The site on this nucleotide-binding universal stress protein (UspA family) from Niveibacterium posed a problem of mixed chemistry. A binder had to satisfy the backbone hydrogen-bonding groups of an exposed strand, cover nonpolar side chains on either side of it, and accommodate a charged rim. All structures and changes in binding described here were computed, not measured.

Target sequence: MFHKILVAIDGSDASAHTLDVAAGLAITHEALLIVAHALDENLLPARHGGEPFGSRVDVQRVWRAEGEAVLAAARKHLDRPHLRIETLLLESDSLRADDQIADAVTANGVDLVVIGSHGRRGIQRWVLGSVAERVARKVECSVFVVRVRAPA

Starting minibinder: MITVRVKKLDGLEGPGFQLEVEETEEEVFFFSPELSDLEEEVEEEGGEVEWTLEELYKKDPRLLVDFIEVLLQ

Computed backbone of the complex, before any changes:
């Protein structure tokens, strides 16, 4: 029986399916659903010589606003009875998304992680992306990776 | 009749599976430290096995069936 489920999303069109799967599990287990979005590890401008100091702060504000919009859309998508939702924006100057997710799992006492992964049909190498695989290696709780397929 | 192909994943420190629902071709990966017994059973079948949802319900902790049923909605 899970008590806290964290679903990690990237704001793509595929996020809706991943959110629906995580919500179904949260309702079944009467669990809190934490919807997490990790901002890219390189939020700071890479072009140091091409931008004023104020534009770097403005870029960070834009990235945060976009991340909050991803979470707001997810909350609106999941607005349904019997579902307790929290949102969590993950930010770091140095950590990759998988590290940020693993830290959030530990910090929040999460006992299930749900992650969406884009897949390519027929590829020998897995589309189970490096983020999802690295999260599964780092956390000590269960991890459920939902694969998204393009229509045939 | 719902049939699930269960394939054991290698190279991980805990039980990990690739699951495919044959009827929908929906595919997921599931990693759970609580499924060691299921992992051993899959290994005895050669690392990959097909079970109906009813057979899987009788074999695993209820947890995995809940995941499969969510995917079927």
């Amino acid at each position: 029986m899970f008590h806290k489920i964290l679903v990690a999303i990237d704001g793509s069109d595929a996020s809706a399916h991943t959110l629906d799967v995580a919500a179904g599990l949260a309702i079944t287990h009467e669990a809190l659903l934490i919807v997490a979005h990790a901002l890219d590890e390189n939020l700071l401008p890479a072009r140091h010589g091409g931008e004023p100091f104020g534009s770097r702060v403005d870029v960070q504000r834009v990235w945060r606003a976009e991340g909050e919009a991803v979470l707001a859309a997810a909350r609106k998508h999941l607005d349904r009875p019997h579902l307790r939702i929290e949102t969590l924006l993950l930010e770091s100057d140095s950590l990759r998304a998988d590290d940020q997710i693993a830290d959030a799992v530990t910090a929040n006492g999460v006992d299930l992680v749900v992650i969406g992964s884009h897949g390519r049909r027929g590829i020998q190498r897995w589309v189970l992306g490096s983020v999802a695989e690295r999260v599964a290696r780092k956390v000590e709780c269960s991890v459920f990776v939902v694969r998204v397929r393009a229509p045939a | 009749m719902i049939t699930v192909r269960v394939k054991k994943l290698d190279g991980l420190e805990g039980p990990g599976f690739q699951l495919e629902v044959e009827e929908t071709e929906e595919e997921v990966f599931f990693f759970s430290p609580e499924l060691s017994d299921l992992e051993e059973e899959v290994e005895e079948e050669g690392g990959e096995v097909e079970w109906t949802l009813e057979e899987l319900y009788k074999k695993d902790p209820r947890l995995l069936v809940d995941f499969i049923e969510v995917l079927l909605q």

Initially, the binder's third strand paired with the target's through backbone hydrogen bonds from E27, F29 and F31 to target R147, V145 and V143, respectively. The binder's third helix lay against target F2, V21, L25, L112 and F144.

## Step 1: E13P and F67I

Where E13P and F67I were made together, predicted affinity climbed. In a binder loop, P13 packed against target R137, which glutamate had not steadily touched. In the third helix, I67 gave up phenylalanine's contacts with target F2, L25, L112 and F144, while binder D66 and E69 settled against L25. Proline may have stiffened the loop, but neither substitution could be credited separately. Both were carried forward in the best design so far.

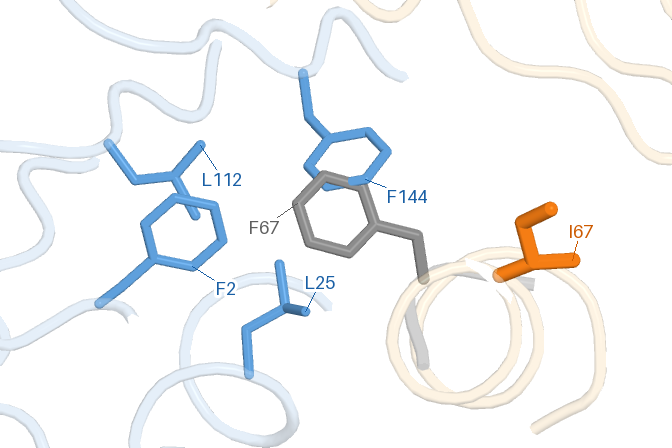
F67I near target F2, L25, L112 and F144, with the old side chain gray, the new one orange and target residues blue. These views use one predicted model apiece and draw its polar contacts as dashes; the description keeps to bonds found in a majority of the models.

## Step 2: P33K

Taken on its own, P33K appeared to disfavor predicted binding strongly. Proline, in the loop after the binder's third strand, had only grazed target E140, C141 and S142. Lysine formed a salt bridge with E140, but binder L12 lost target R137, and D66 and E69 lost target L25. These losses may have outweighed the new charge pair in this background.

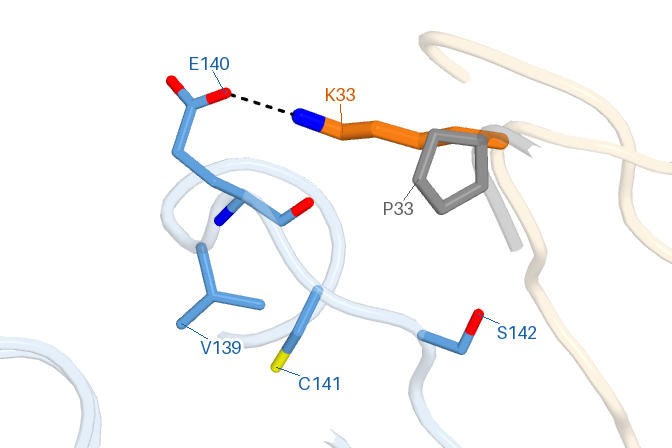
P33K beside target E140, C141 and S142.

## Step 3: F30W

The predicted binding outlook for F30W was strongly negative. Binder F30 had rested on S142, V143 and F144 of the target strand, whereas the tryptophan variant could not be placed reliably. The larger ring was perhaps too bulky to fit between the partners.

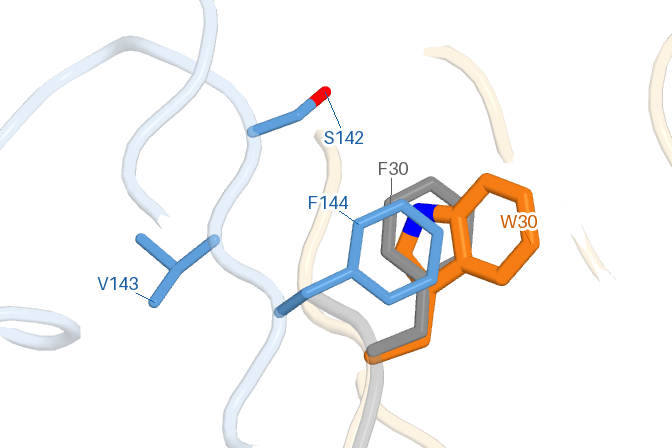
F30W with target S142, V143 and F144.

## Step 4: F29H and P33I

With F29H and P33I, modelled affinity fell sharply, and no dependable binding arrangement emerged. Binder F29 had covered target W126, V127, L128 and V145, a nonpolar patch plausibly ill suited to the more polar histidine. The accompanying replacement of loop proline by isoleucine left the cause uncertain.

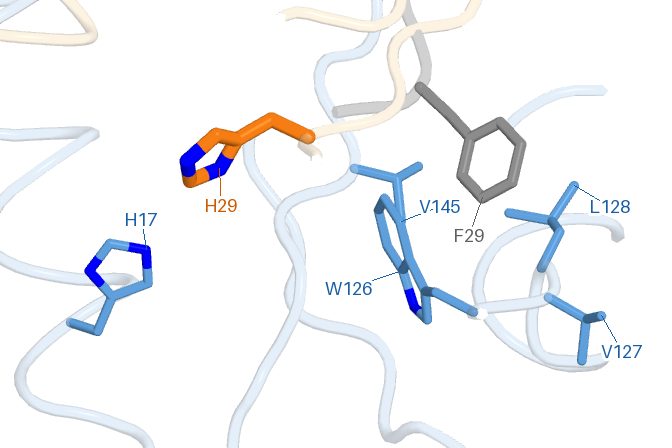
F29H, overlaid on the earlier pose, near target W126, V127, L128 and V145.

## Step 5: F30N and P33I

Taken together, F30N and P33I appeared highly unfavorable to predicted binding, and the binder's position became uncertain. Small, polar asparagine probably could not reproduce binder F30's packing against target F144, although P33I, present here as in step 4, may have contributed.

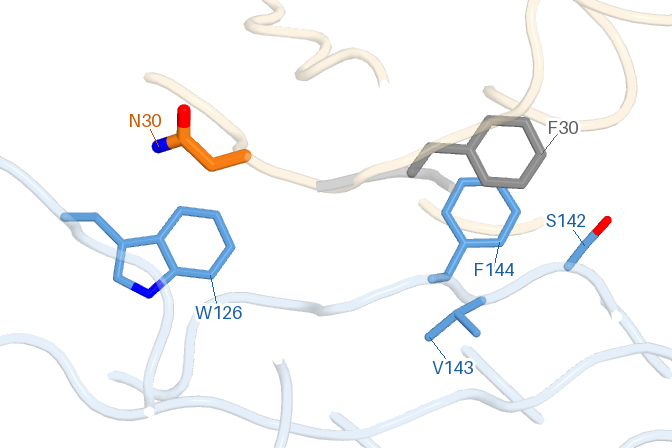
F30N, overlaid on the earlier pose, near target S142, V143 and F144.

## Step 6: E26K

For E26K, the computed outlook was markedly negative. Glutamate, early in the binder's third strand, had formed a salt bridge with target R149. The lysine variant yielded no trustworthy complex, consistent with attraction having turned into repulsion.

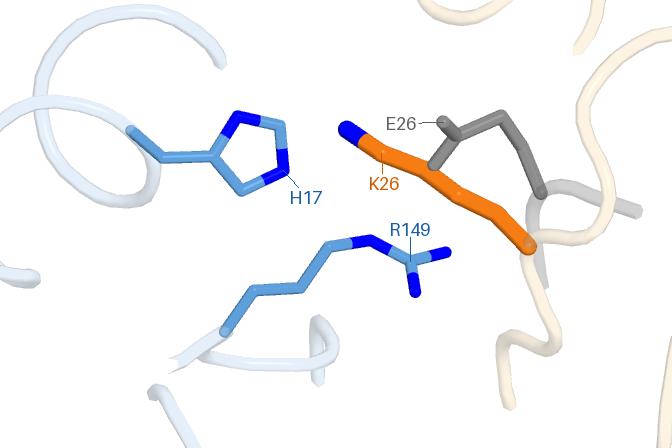
E26K, overlaid on the earlier pose, near target H17 and R149.

## Step 7: E27V and F31E

Where E27V and F31E were combined, expected affinity dropped steeply, and the docking was unresolved. Binder E27 had touched target W126 and paired with R147, while F31 had covered target A136, V143 and V145. Removing a complementary charge or placing a carboxylate against nonpolar groups could each have been responsible.

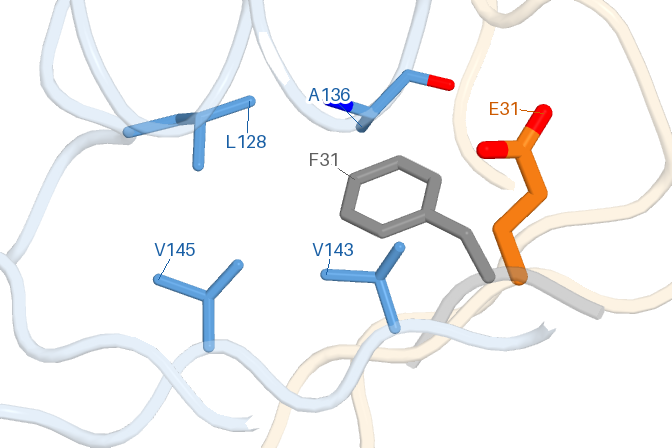
F31E, overlaid on the earlier pose, near target L128, A136, V143 and V145.

## Step 8: S32T and V70M

As a pair, S32T and V70M appeared to disfavor modelled binding greatly, leaving no credible placement. Binder S32 had hydrogen-bonded to target S142, and helical V70 had nestled against target V21, L25 and F144. Threonine's extra methyl group or methionine's length might have crowded these sites.

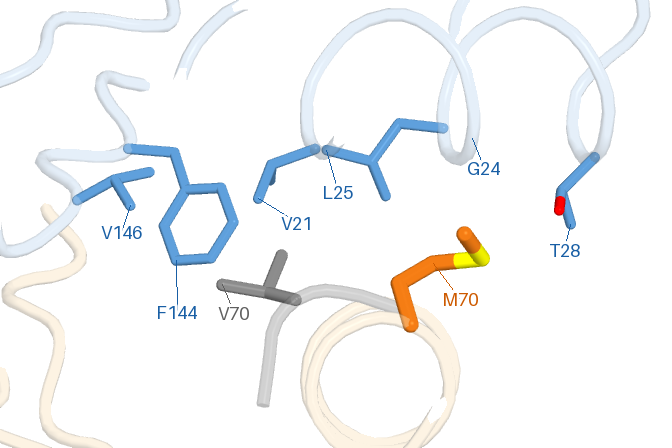
V70M among target V21, G24, L25 and F144.

## Step 9: P13E and V65T

The predicted outlook for P13E with V65T was negative. Restoring glutamate removed binder P13's packing on target R137, and T65, in the third helix, lost valine's marginal contact with target T28. This agreed with a useful role for proline, but V65T and rearranged helix contacts prevented a firm attribution.

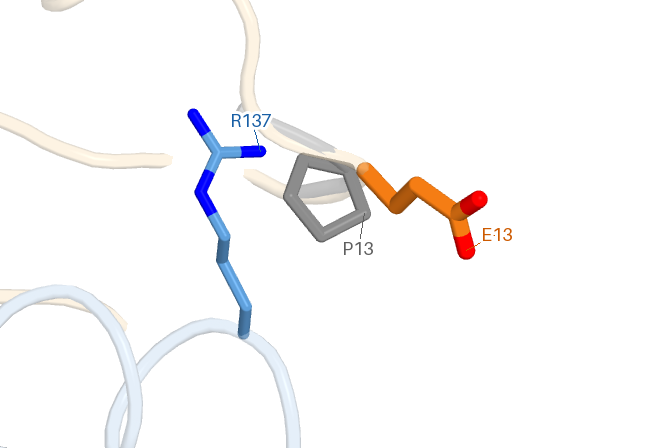
P13E beside target R137.

## Step 10: E26D

Where E26D was made, computed affinity fell a long way. Aspartate retained the charge but lost the salt bridge to target R149, and binder F30 lost contact with target V143. Together with E26K, this suggested that the position needed both negative charge and glutamate's reach.

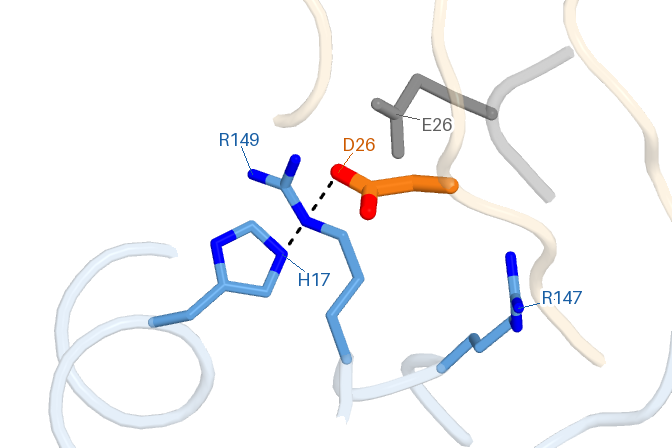
E26D near target H17, R147 and R149.

## Step 11: F29Y

By itself, F29Y appeared roughly neutral for predicted binding. Tyrosine kept the backbone hydrogen bond to target V145 and the packing on L128 and V145, but lost W126 and V127. Retaining a six-membered aromatic ring apparently sufficed, although F29 remained in the best design so far.

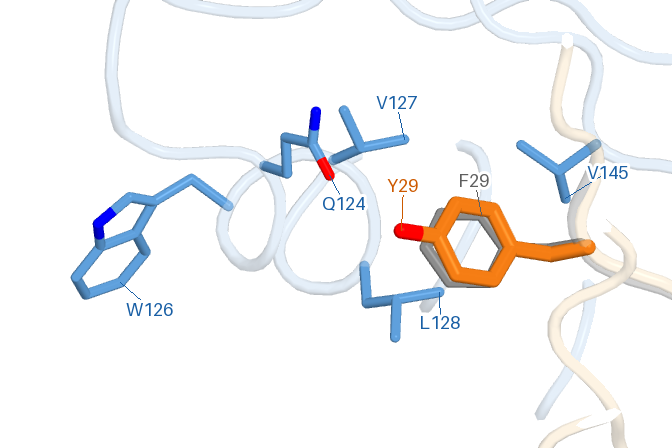
F29Y with target W126, V127, L128 and V145.

## Step 12: V70Y

The modelled outlook for V70Y was very poor. Valine had fitted against target V21, L25 and F144, but with tyrosine no reliable complex was obtained. As possibly with methionine, a larger side chain seemed to exceed the room between the helices.

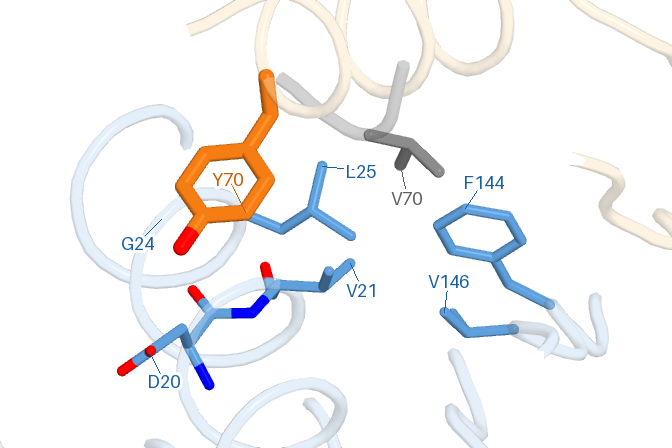
V70Y among target V21, G24, L25 and F144.

## Step 13: V28F

With V28F, predicted affinity rose. On the binder's third strand, valine had touched target F144 and V146, whereas phenylalanine engaged only F144. Elsewhere, binder Q18 gained a hydrogen bond to the backbone of target W126, and L63 and I67 met target F2 and L25, while D66 and E69 withdrew from L25. Aromatic packing, with nonpolar helix contacts replacing those of acidic residues, may have explained the gain. V28F joined the best design so far.

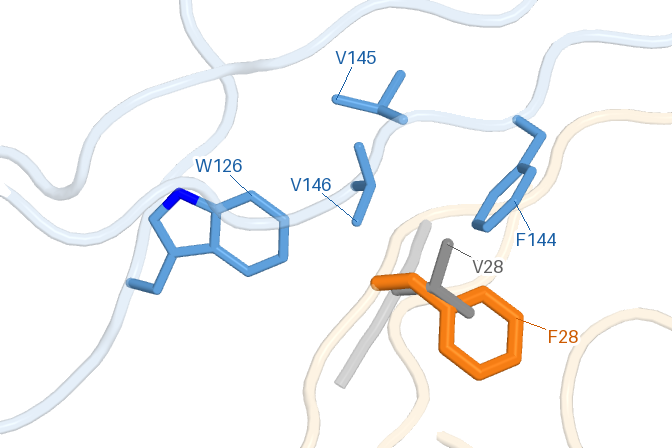
V28F with target F144, V145 and V146.

## Step 14: E25S and F31N

Together, E25S and F31N appeared to weaken computed binding severely. At the start of the binder's third strand, serine brushed target R149, where glutamate had made no steady contact. N31 preserved the backbone hydrogen bond to target V143 but lost the packing on L128, A136 and V143. That lost nonpolar cover was the likelier cause, although it was not isolated.

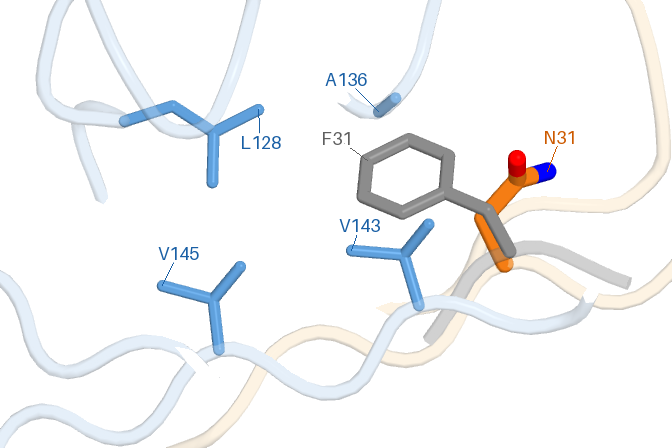
F31N near target L128, A136, V143 and V145.

## Step 15: P33K and Y57R

The predicted outlook for P33K with Y57R was positive. Lysine again replaced proline's glancing contacts with a salt bridge to target E140, this time without binder L12 losing target R137. Position 57, in the binder's second helix, made no steady target contact as either residue. The contacts did not establish whether Y57R or the earlier V28F accounted for the contrast with step 2. Both new substitutions were carried forward.

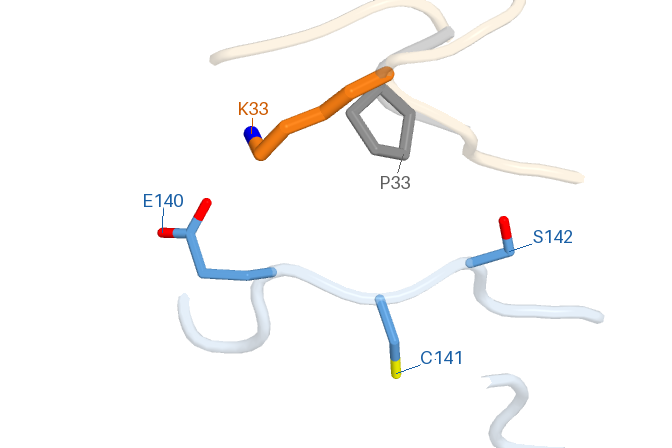
P33K beside target E140, C141 and S142.

## Step 16: E27P

Where E27P was made, expected affinity declined sharply. Proline still touched target W126 but lost glutamate's salt bridge to R147, and binder Q18 lost its hydrogen bond to W126. Lacking both a charge and a backbone NH, proline was probably a poor fit for this strand position.

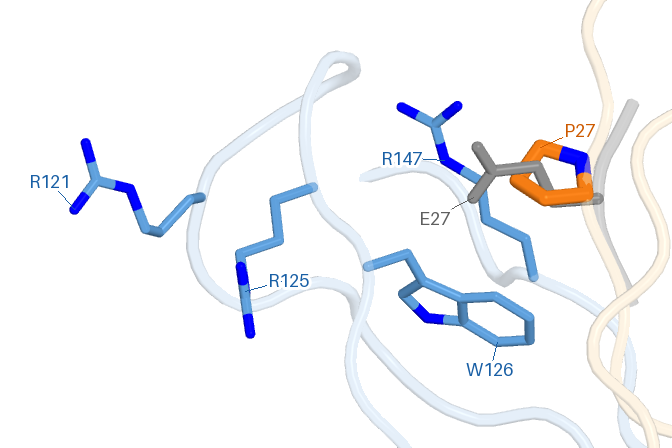
E27P near target R125, W126 and R147.

## The final design and the target's preferences

The best design overall came from step 15 and carried E13P, V28F, P33K, Y57R and F67I. It had a confidently modelled interface and was predicted to bind far better than the starting design.

Final sequence: MITVRVKKLDGLPGPGFQLEVEETEEEFFFFSKELSDLEEEVEEEGGEVEWTLEELRKKDPRLLVDIIEVLLQ

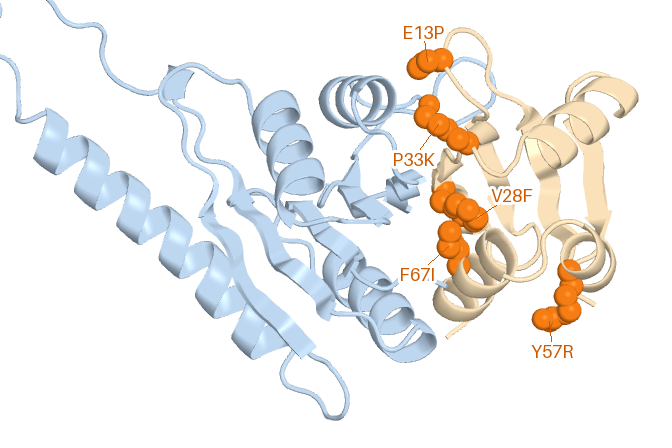
The final complex, with the target pale blue, the binder pale orange and side chains differing from the start as orange spheres.

The predictions favored a binder strand paired with target V143 and V145, with aromatic side chains at binder positions 28 to 31. F28 and F30 covered target F144, while F29 and F31 covered the opposite face around target L128. Tyrosine was tolerated at 29, but tryptophan was disfavored at 30, as were the variants placing histidine, asparagine or glutamate at 29 to 31, always alongside another substitution. On the binder's helix, the favored design set compact nonpolar residues, I67 and V70, against target L25, and bulk at 70 was best avoided.

At the rim, the predictions favored binder E27 opposite target R147 and glutamate over lysine or aspartate at 26, although its salt bridge to target R149 was not evident in the final model. Binder P13 against target R137 and S32 against target S142 completed the loop contacts, while K33 opposite target E140 was favored only in company with F28 and R57.